The target is a nucleotidyltransferase from Veillonellaceae.

Target sequence: MKSFELFSQGLKDFSRLKKEDLSNVFVLHGIVHWFMDEFDLGQQVFRDCLEKENSEFAITLTPKELLLDAYERYLFVSESTWLAMLEDRYYPDCCEPVEEKVRRIIRFYVPAFQAMEKEIIK

Starting minibinder sequence: MLSEEEKEELKRRYPAFVREVRAKGPPYRDYLRLAKDAVQAALDGDVSQVERFEAVVEAWRAQ

The two are predicted to dock like this:
């Protein structure tokens, strides 16, 4: 599944990006951009998995509805974490320091993506 | 603490329950949320939650 391959490659890319100088503001913005792309790929993986079971149903779901369906379907999906990611992806707080956003990405969102990579194809 | 075998069994049983519930249609959302909460708690170390998961499954099947 192409979406999963791209999602998995994104986690490998992050492992290299994380080793960069996190005091460098350009690195921090690079991590935020990576998060947006990785989240979009994660959503596409959820949609592709649902399409295998019911393609017409999958087409009708909004991004939020897709995450709520994924919450019910998969043990590894935390509702609060994935809804927080949705908020950060579509309604980012332009006043939040980028350092705080990167801290949240590293501490909470990366582990959620890693759980998805590990468990979803099983 | 659940054994690794017991954890893998729960990880298999939950998706099977989701399929069973969704095949019948609404109204079933509360059963799925209760079942997931119990399974997650059991996997996290609260072994008593296995009995809660079983009770949710049985309540679903009894209606």
């Amino acid at each position: 599944m192409k979406s999963f391959e791209l999602f998995s490659q994104g986690l490998k890319d992050f492992s290299r990006l994380k080793k960069e100088d996190l005091s460098n503001v350009f690195v921090l913005h690079g991590i935020v951009h990576w998060f947006m792309d990785e989240f979009d790929l994660g959503q596409q993986v959820f949609r592709d998995c649902l399409e295998k079971e019911n393609s017409e149903f999958a087409i009708t779901l909004t991004p939020k509805e897709l995450l709520l369906d994924a919450y019910e379907r998969y043990l590894f999906v935390s509702e609060s974490t994935w809804l927080a990611m949705l908020e950060d992806r579509y309604y980012p707080d332009c006043c939040e320091p980028v350092e705080e956003k990167v801290r949240r990405i590293i501490r909470f969102y990366v582990p959620a993506f890693q759980a998805m990579e590990k468990e979803i194809i099983k | 603490m659940l054994s690794e075998e017991e954890k893998e069994e729960l990880k298999r049983r939950y998706p099977a329950f989701v399929r069973e519930v969704r095949a019948k249609g609404p109204p079933y959302r509360d059963y799925l949320r209760l079942a997931k909460d119990a399974v997650q708690a059991a996997l996290d170390g609260d072994v008593s939650q296995v009995e809660r998961f079983e009770a949710v499954v049985e309540a679903w099947r009894a209606q």

All structures and binding effects described here are computational predictions, and none has been measured experimentally.

In round 1, Y14I is predicted to impair binding relative to the starting design, which remains the template. Tyr14, on binder helix 1, hydrogen bonds to the backbone of target Glu72 and rests against target Leu75. Isoleucine has neither the hydroxyl nor the reach of tyrosine, which may be why the variant cannot be placed reliably on the target.

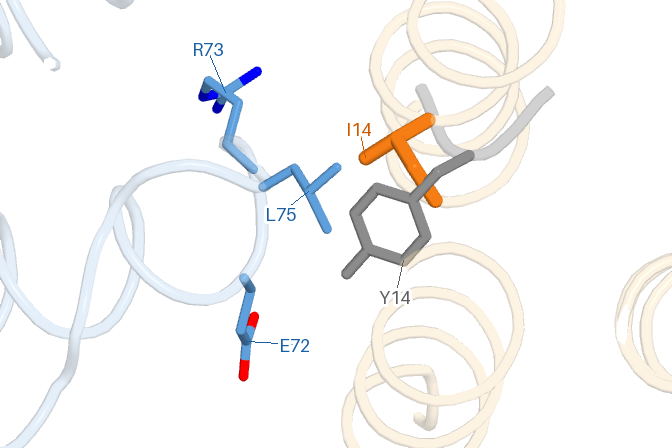
Y14I beside target Glu72, Arg73 and Leu75, with the old side chain in gray, the new one in orange and target residues in blue. These views use one predicted model apiece and draw its polar contacts as dashes; the text goes by what most predictions agree on, which may be fewer bonds.

Round 2 tests L32I on binder helix 2, and predicted affinity increases. Both side chains lie against target Glu72, but in the variant binder Gln40 also gains a hydrogen bond to the backbone of target Leu75. Branching closer to the main chain may seat the helix differently while keeping the contact nonpolar. The variant becomes the template.

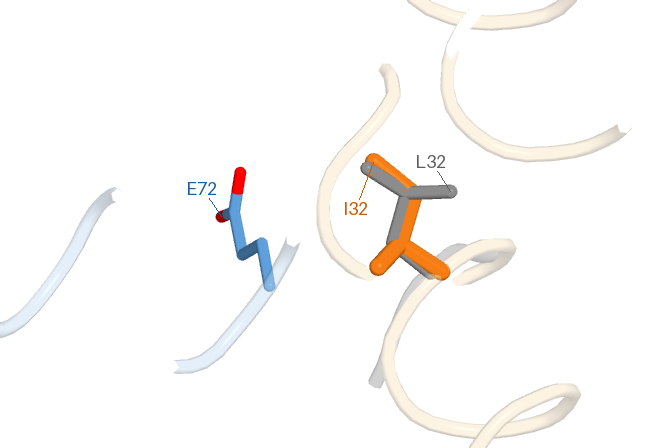
L32I next to target Glu72.

V18D, in round 3, is predicted to destabilize the complex severely. Val18 on binder helix 1 only grazes target Glu72, yet with aspartate there is no dependable binding geometry. A carboxylate here would probably repel the glutamate and be costly to shield from water. The template keeps valine.

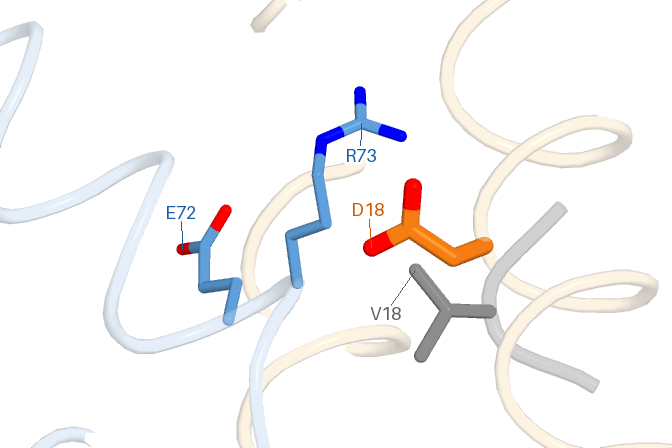
V18D with target Glu72 and Arg73.

For L43Y in round 4, the predicted effect is negative. Leu43 on binder helix 2 makes marginal contact with target Leu75. Tyrosine lies against target Phe76 instead, and binder Arg22 adds a hydrogen bond to the backbone of target Asp69. These added contacts do not explain the decline, and the mutation is dropped.

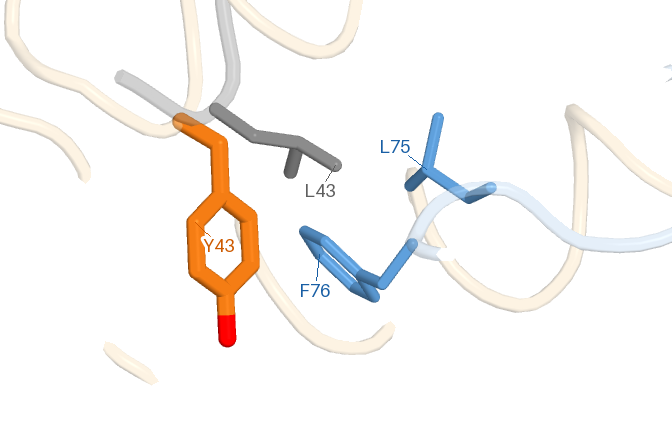
L43Y near target Leu75 and Phe76.

Round 5 introduces V39W, and predicted affinity decreases sharply. Val39 on binder helix 2 forms a nonpolar contact with target Leu75, whereas the tryptophan variant has no well-defined bound arrangement. The indole is also hydrophobic but is probably too large for the space, so valine stays.

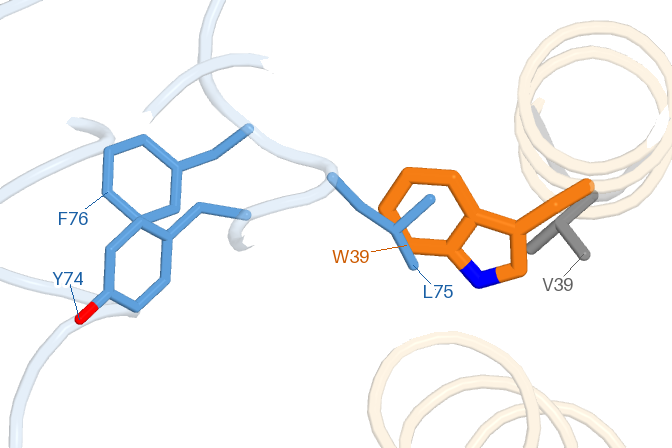
V39W superimposed on the template's pose, with target Tyr74, Leu75 and Phe76.

In round 6, I32R is predicted to impair binding greatly and is not kept. Binder Ile32 sits against target Glu72, so arginine might seem to offer a salt bridge, but no reliable complex emerges. The position may call for compact packing against the glutamate's nonpolar stem, which a long, charged side chain would supply poorly.

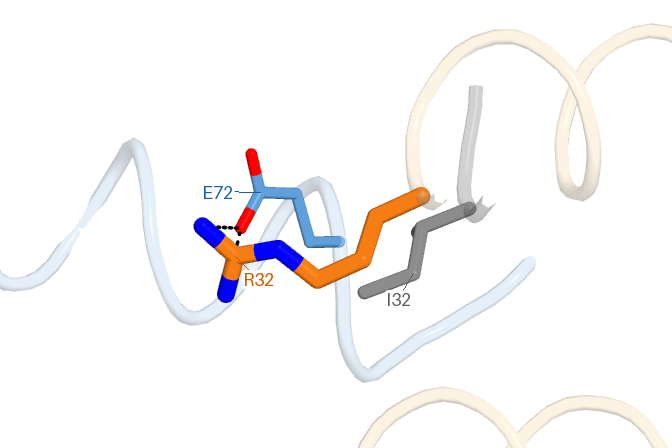
I32R beside target Glu72.

Y14R, in round 7, has a strongly negative predicted effect. In the template, binder Tyr14 lies against target Glu72 and Leu75 and hydrogen bonds to the Glu72 backbone. With arginine the placement of the binder is uncertain. Although arginine can donate hydrogen bonds, its flexible, charged chain is probably a poor substitute for the ring, particularly near target Arg73. Tyrosine is retained.

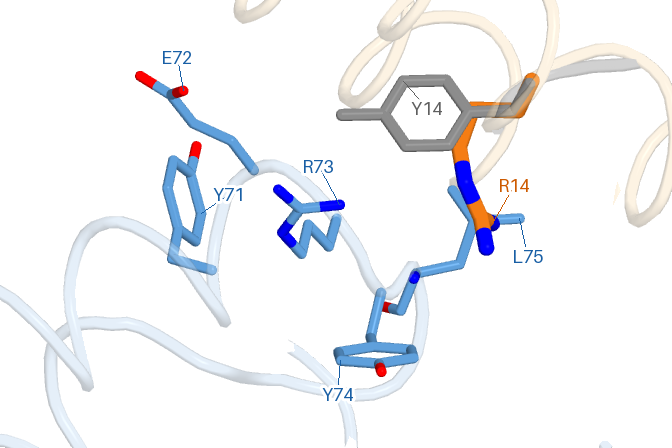
Y14R overlaid on the template's pose, with target residues Tyr71 through Leu75.

With I32K in round 8, predicted affinity decreases steeply, and the template is unchanged. The contact between binder Ile32 and target Glu72 gives way to a model with no trustworthy orientation. Lysine thus behaves like arginine, suggesting that an opposite charge does not make up for lost nonpolar packing here.

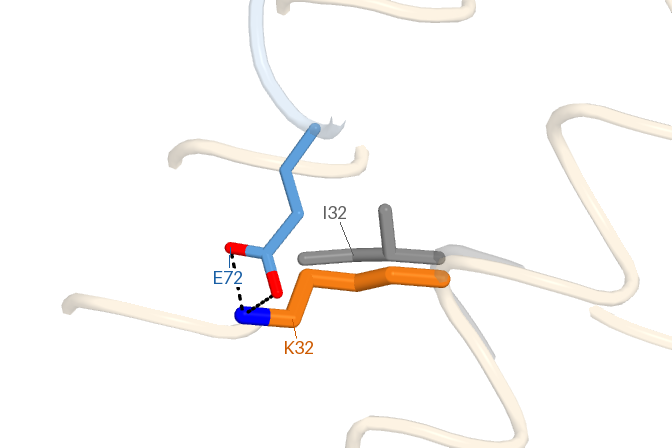
I32K with target Glu72.

Round 9 tests K36G, which is predicted to destabilize the complex greatly. Lys36 on binder helix 2 hydrogen bonds to the backbone of target Tyr71, Tyr74 and Val77, and lies along Tyr71 and Leu75. An ammonium group is well suited to the carbonyls exposed where a helix runs into a loop. Glycine removes the whole side chain and may also loosen the binder helix. The variant has no reliable binding mode and is discarded.

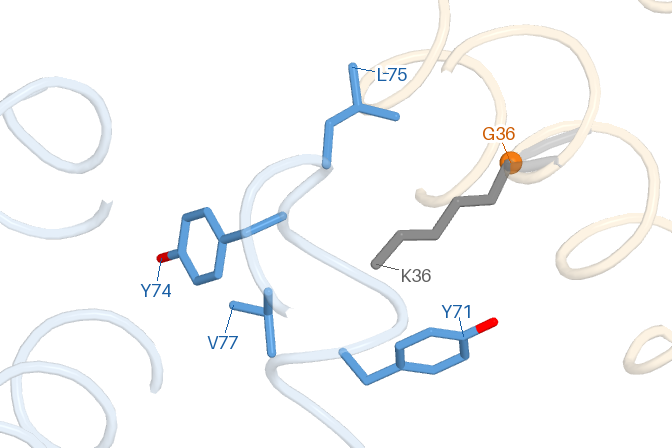
K36G placed on the template's pose, with target Tyr71, Tyr74, Leu75 and Val77.

For Y14F in round 10, predicted affinity decreases. Phenylalanine preserves the ring that meets target Glu72 and Leu75 but lacks the hydroxyl that bonds to the Glu72 backbone, and the bound geometry becomes uncertain. Because the hydroxyl is the only difference, that hydrogen bond probably matters in its own right. The template keeps Tyr14.

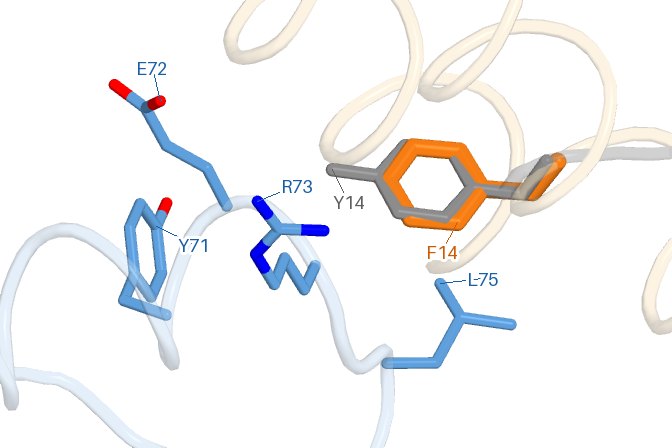
Y14F among target Tyr71, Glu72, Arg73 and Leu75.

K36F, in round 11, is predicted to impair binding and is set aside. Phenylalanine cannot reproduce the lysine's hydrogen bonds to the backbone of target Tyr71, Tyr74 and Val77, and the variant is not docked with any certainty. The penalty is smaller than for glycine, perhaps because the ring retains some nonpolar bulk and better supports the helix.

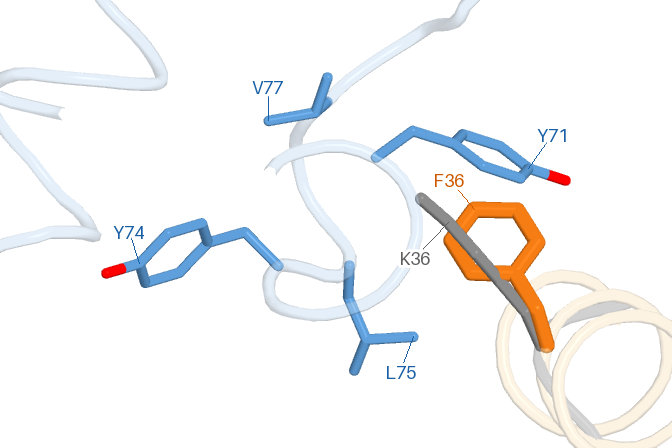
K36F superimposed on the template's pose, with target Tyr71, Tyr74, Leu75 and Val77.

In round 12, R33Y leaves predicted affinity essentially unchanged. Arg33 on binder helix 2 only brushes target Tyr71 in this model of the template, while the new tyrosine settles against it. The closer aromatic contact brings no evident net benefit, and arginine remains in the template.

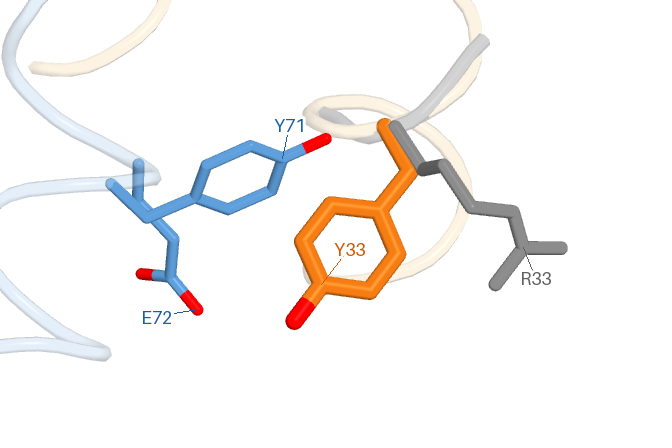
R33Y near target Tyr71 and Glu72.

Round 13 introduces Q40N, which is predicted to stabilize the complex substantially. At this position on binder helix 2, both glutamine and asparagine hydrogen bond to the backbone of target Leu75, so the contacts alone do not account for the gain. Asparagine is one methylene shorter and may form the bond with better geometry or less loss of flexibility. Q40N joins L32I in the template.

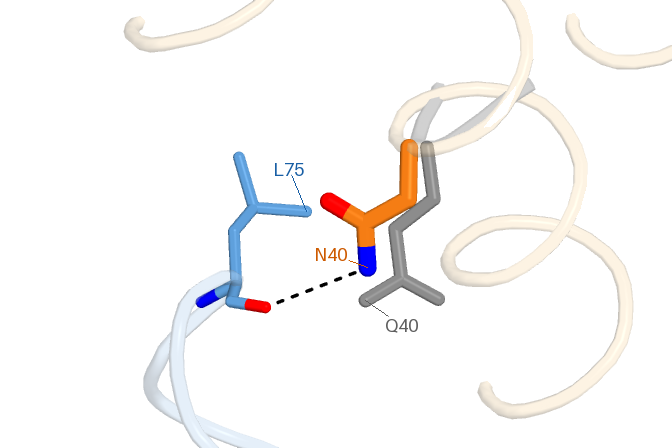
Q40N beside target Leu75.

The predicted effect of L34A, in round 14, is about neutral. Neither leucine nor alanine at this site on binder helix 2 keeps a consistent contact with the target. The variant shows a salt bridge between binder Arg29 and target Glu72, also present in the starting design, but no overall advantage follows and the mutation is not adopted.

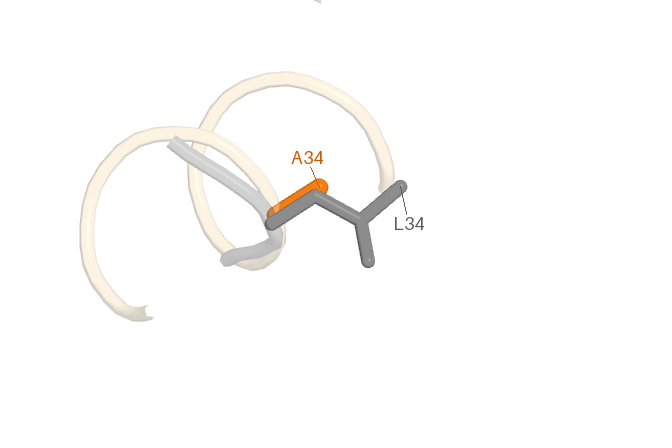
L34A, with no target residue close enough to be drawn.

V18P, in round 15, is predicted to impair binding severely. Binder Val18 has only a glancing contact with target Glu72, but the proline variant lacks a dependable bound orientation. Proline has no backbone amide hydrogen and probably distorts helix 1, which also carries the binder's interface residues Tyr14 and Arg22. Valine is kept.

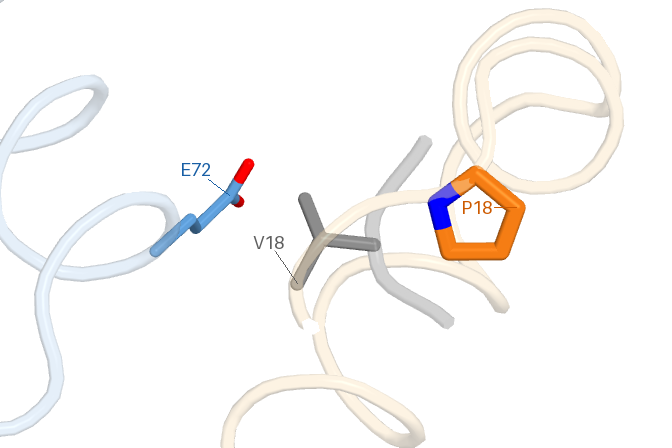
V18P overlaid on the template's pose, with target Glu72.

Round 16 tests Y14L, and the predicted effect is strongly negative. Leucine cannot make the tyrosine's hydrogen bond to the backbone of target Glu72, and no secure placement is found to show whether it preserves the packing against Glu72 and Leu75. Together with isoleucine and phenylalanine, it suggests that hydrophobicity alone is insufficient here. The template stands.

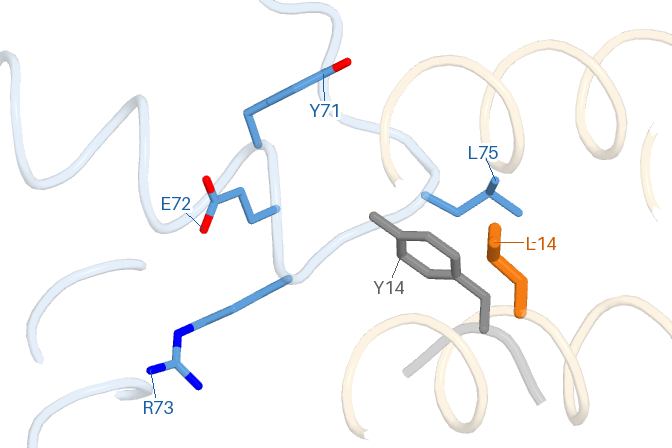
Y14L with target Tyr71, Glu72, Arg73 and Leu75.

In round 17, R33H is predicted to destabilize the complex and is not carried forward. In the current template, binder Arg33 lies against target Tyr71, hydrogen bonds to it and forms a salt bridge with target Glu79. Histidine keeps only the packing. Loss of the polar contacts may explain the decline; the neutral tyrosine mutation was compared with a model in which arginine was not making them.

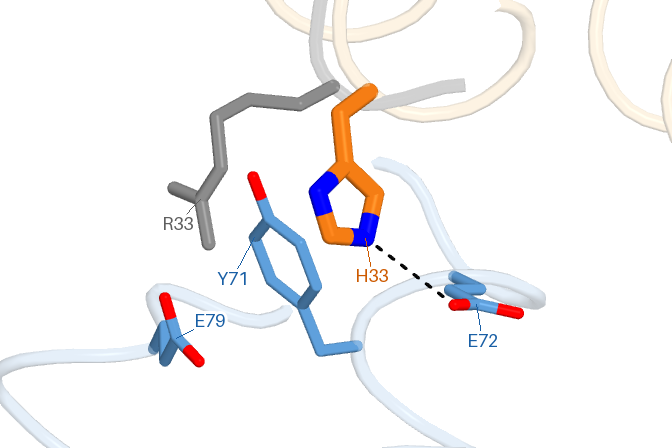
R33H near target Tyr71, Glu72 and Glu79.

P27E, in round 18, is predicted to improve binding. Neither residue at this position, early in binder helix 2, makes lasting contact with the target. Elsewhere, binder Arg22 gains a hydrogen bond to the backbone of target Asp69, binder Arg29 pairs with target Glu72, and binder Asn40 comes to rest against target Leu75. The benefit is probably indirect, perhaps through a change in how the helix begins. The mutation enters the template.

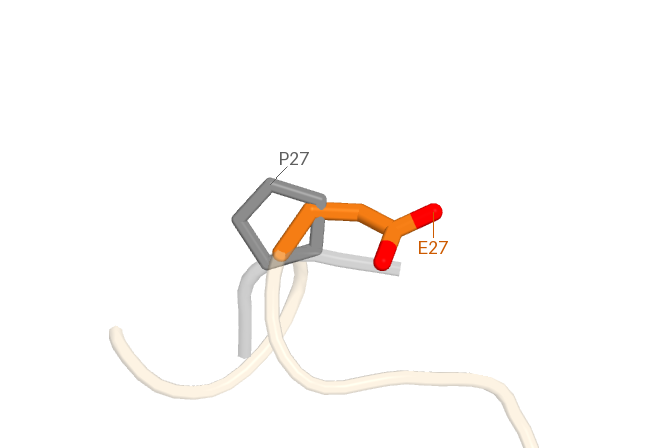
P27E, with no target residue near enough to appear.

With V18R in round 19, predicted affinity decreases sharply. Where valine scarcely meets target Glu72, arginine forms a salt bridge with it and presses against both Glu72 and Arg73, bringing its positive charge close to that of the target arginine. Binder Tyr14 loses its packing against Glu72, and binder Arg22 loses both its hydrogen bond and its salt bridge to target Asp69. Crowding and repulsion appear to outweigh the new ion pair, and the mutation is rejected.

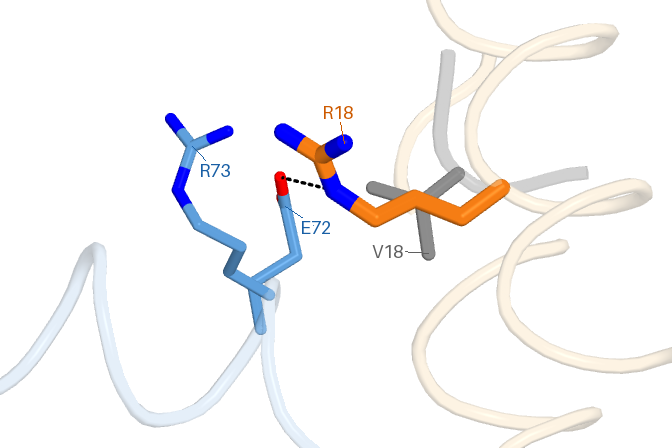
V18R beside target Glu72 and Arg73.

The highest-ranked design in the series is L32I+Q40N+P27E, whose predicted binding is far better than that of the starting design and whose interface is modelled with confidence.

Final sequence: MLSEEEKEELKRRYPAFVREVRAKGPEYRDYIRLAKDAVNAALDGDVSQVERFEAVVEAWRAQ

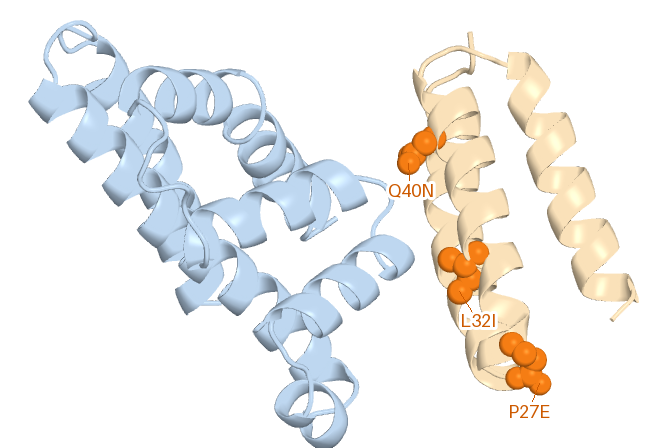
The whole final complex, with the target in pale blue, the binder in pale orange and the side chains of L32I+Q40N+P27E as orange spheres.

The predictions favor a binder that hydrogen bonds to the target backbone from Asp69 to Val77 while packing around target Glu72 and Leu75. On the binder, this calls for tyrosine at position 14, with its hydroxyl intact; lysine at 36, reaching the backbone where the target helix becomes a loop; and the short amide of asparagine at 40. Compact, branched nonpolar residues are preferred at binder positions 18, 32 and 39, namely valine, isoleucine and valine. Binder Arg22 and Arg29, neither of which is varied, supply salt bridges to the acidic patch formed by target Asp69 and Glu72. Position 33 makes less consistent contacts and accepts arginine or tyrosine more readily than histidine, while away from the interface glutamate is preferred to proline at 27.

The predictions disfavor either charge at binder position 18 and positive charge at 32, despite the nearby target glutamate. They also weigh against large aromatic residues at 39 and 43, proline at 18, and every tested replacement of binder Tyr14 or Lys36.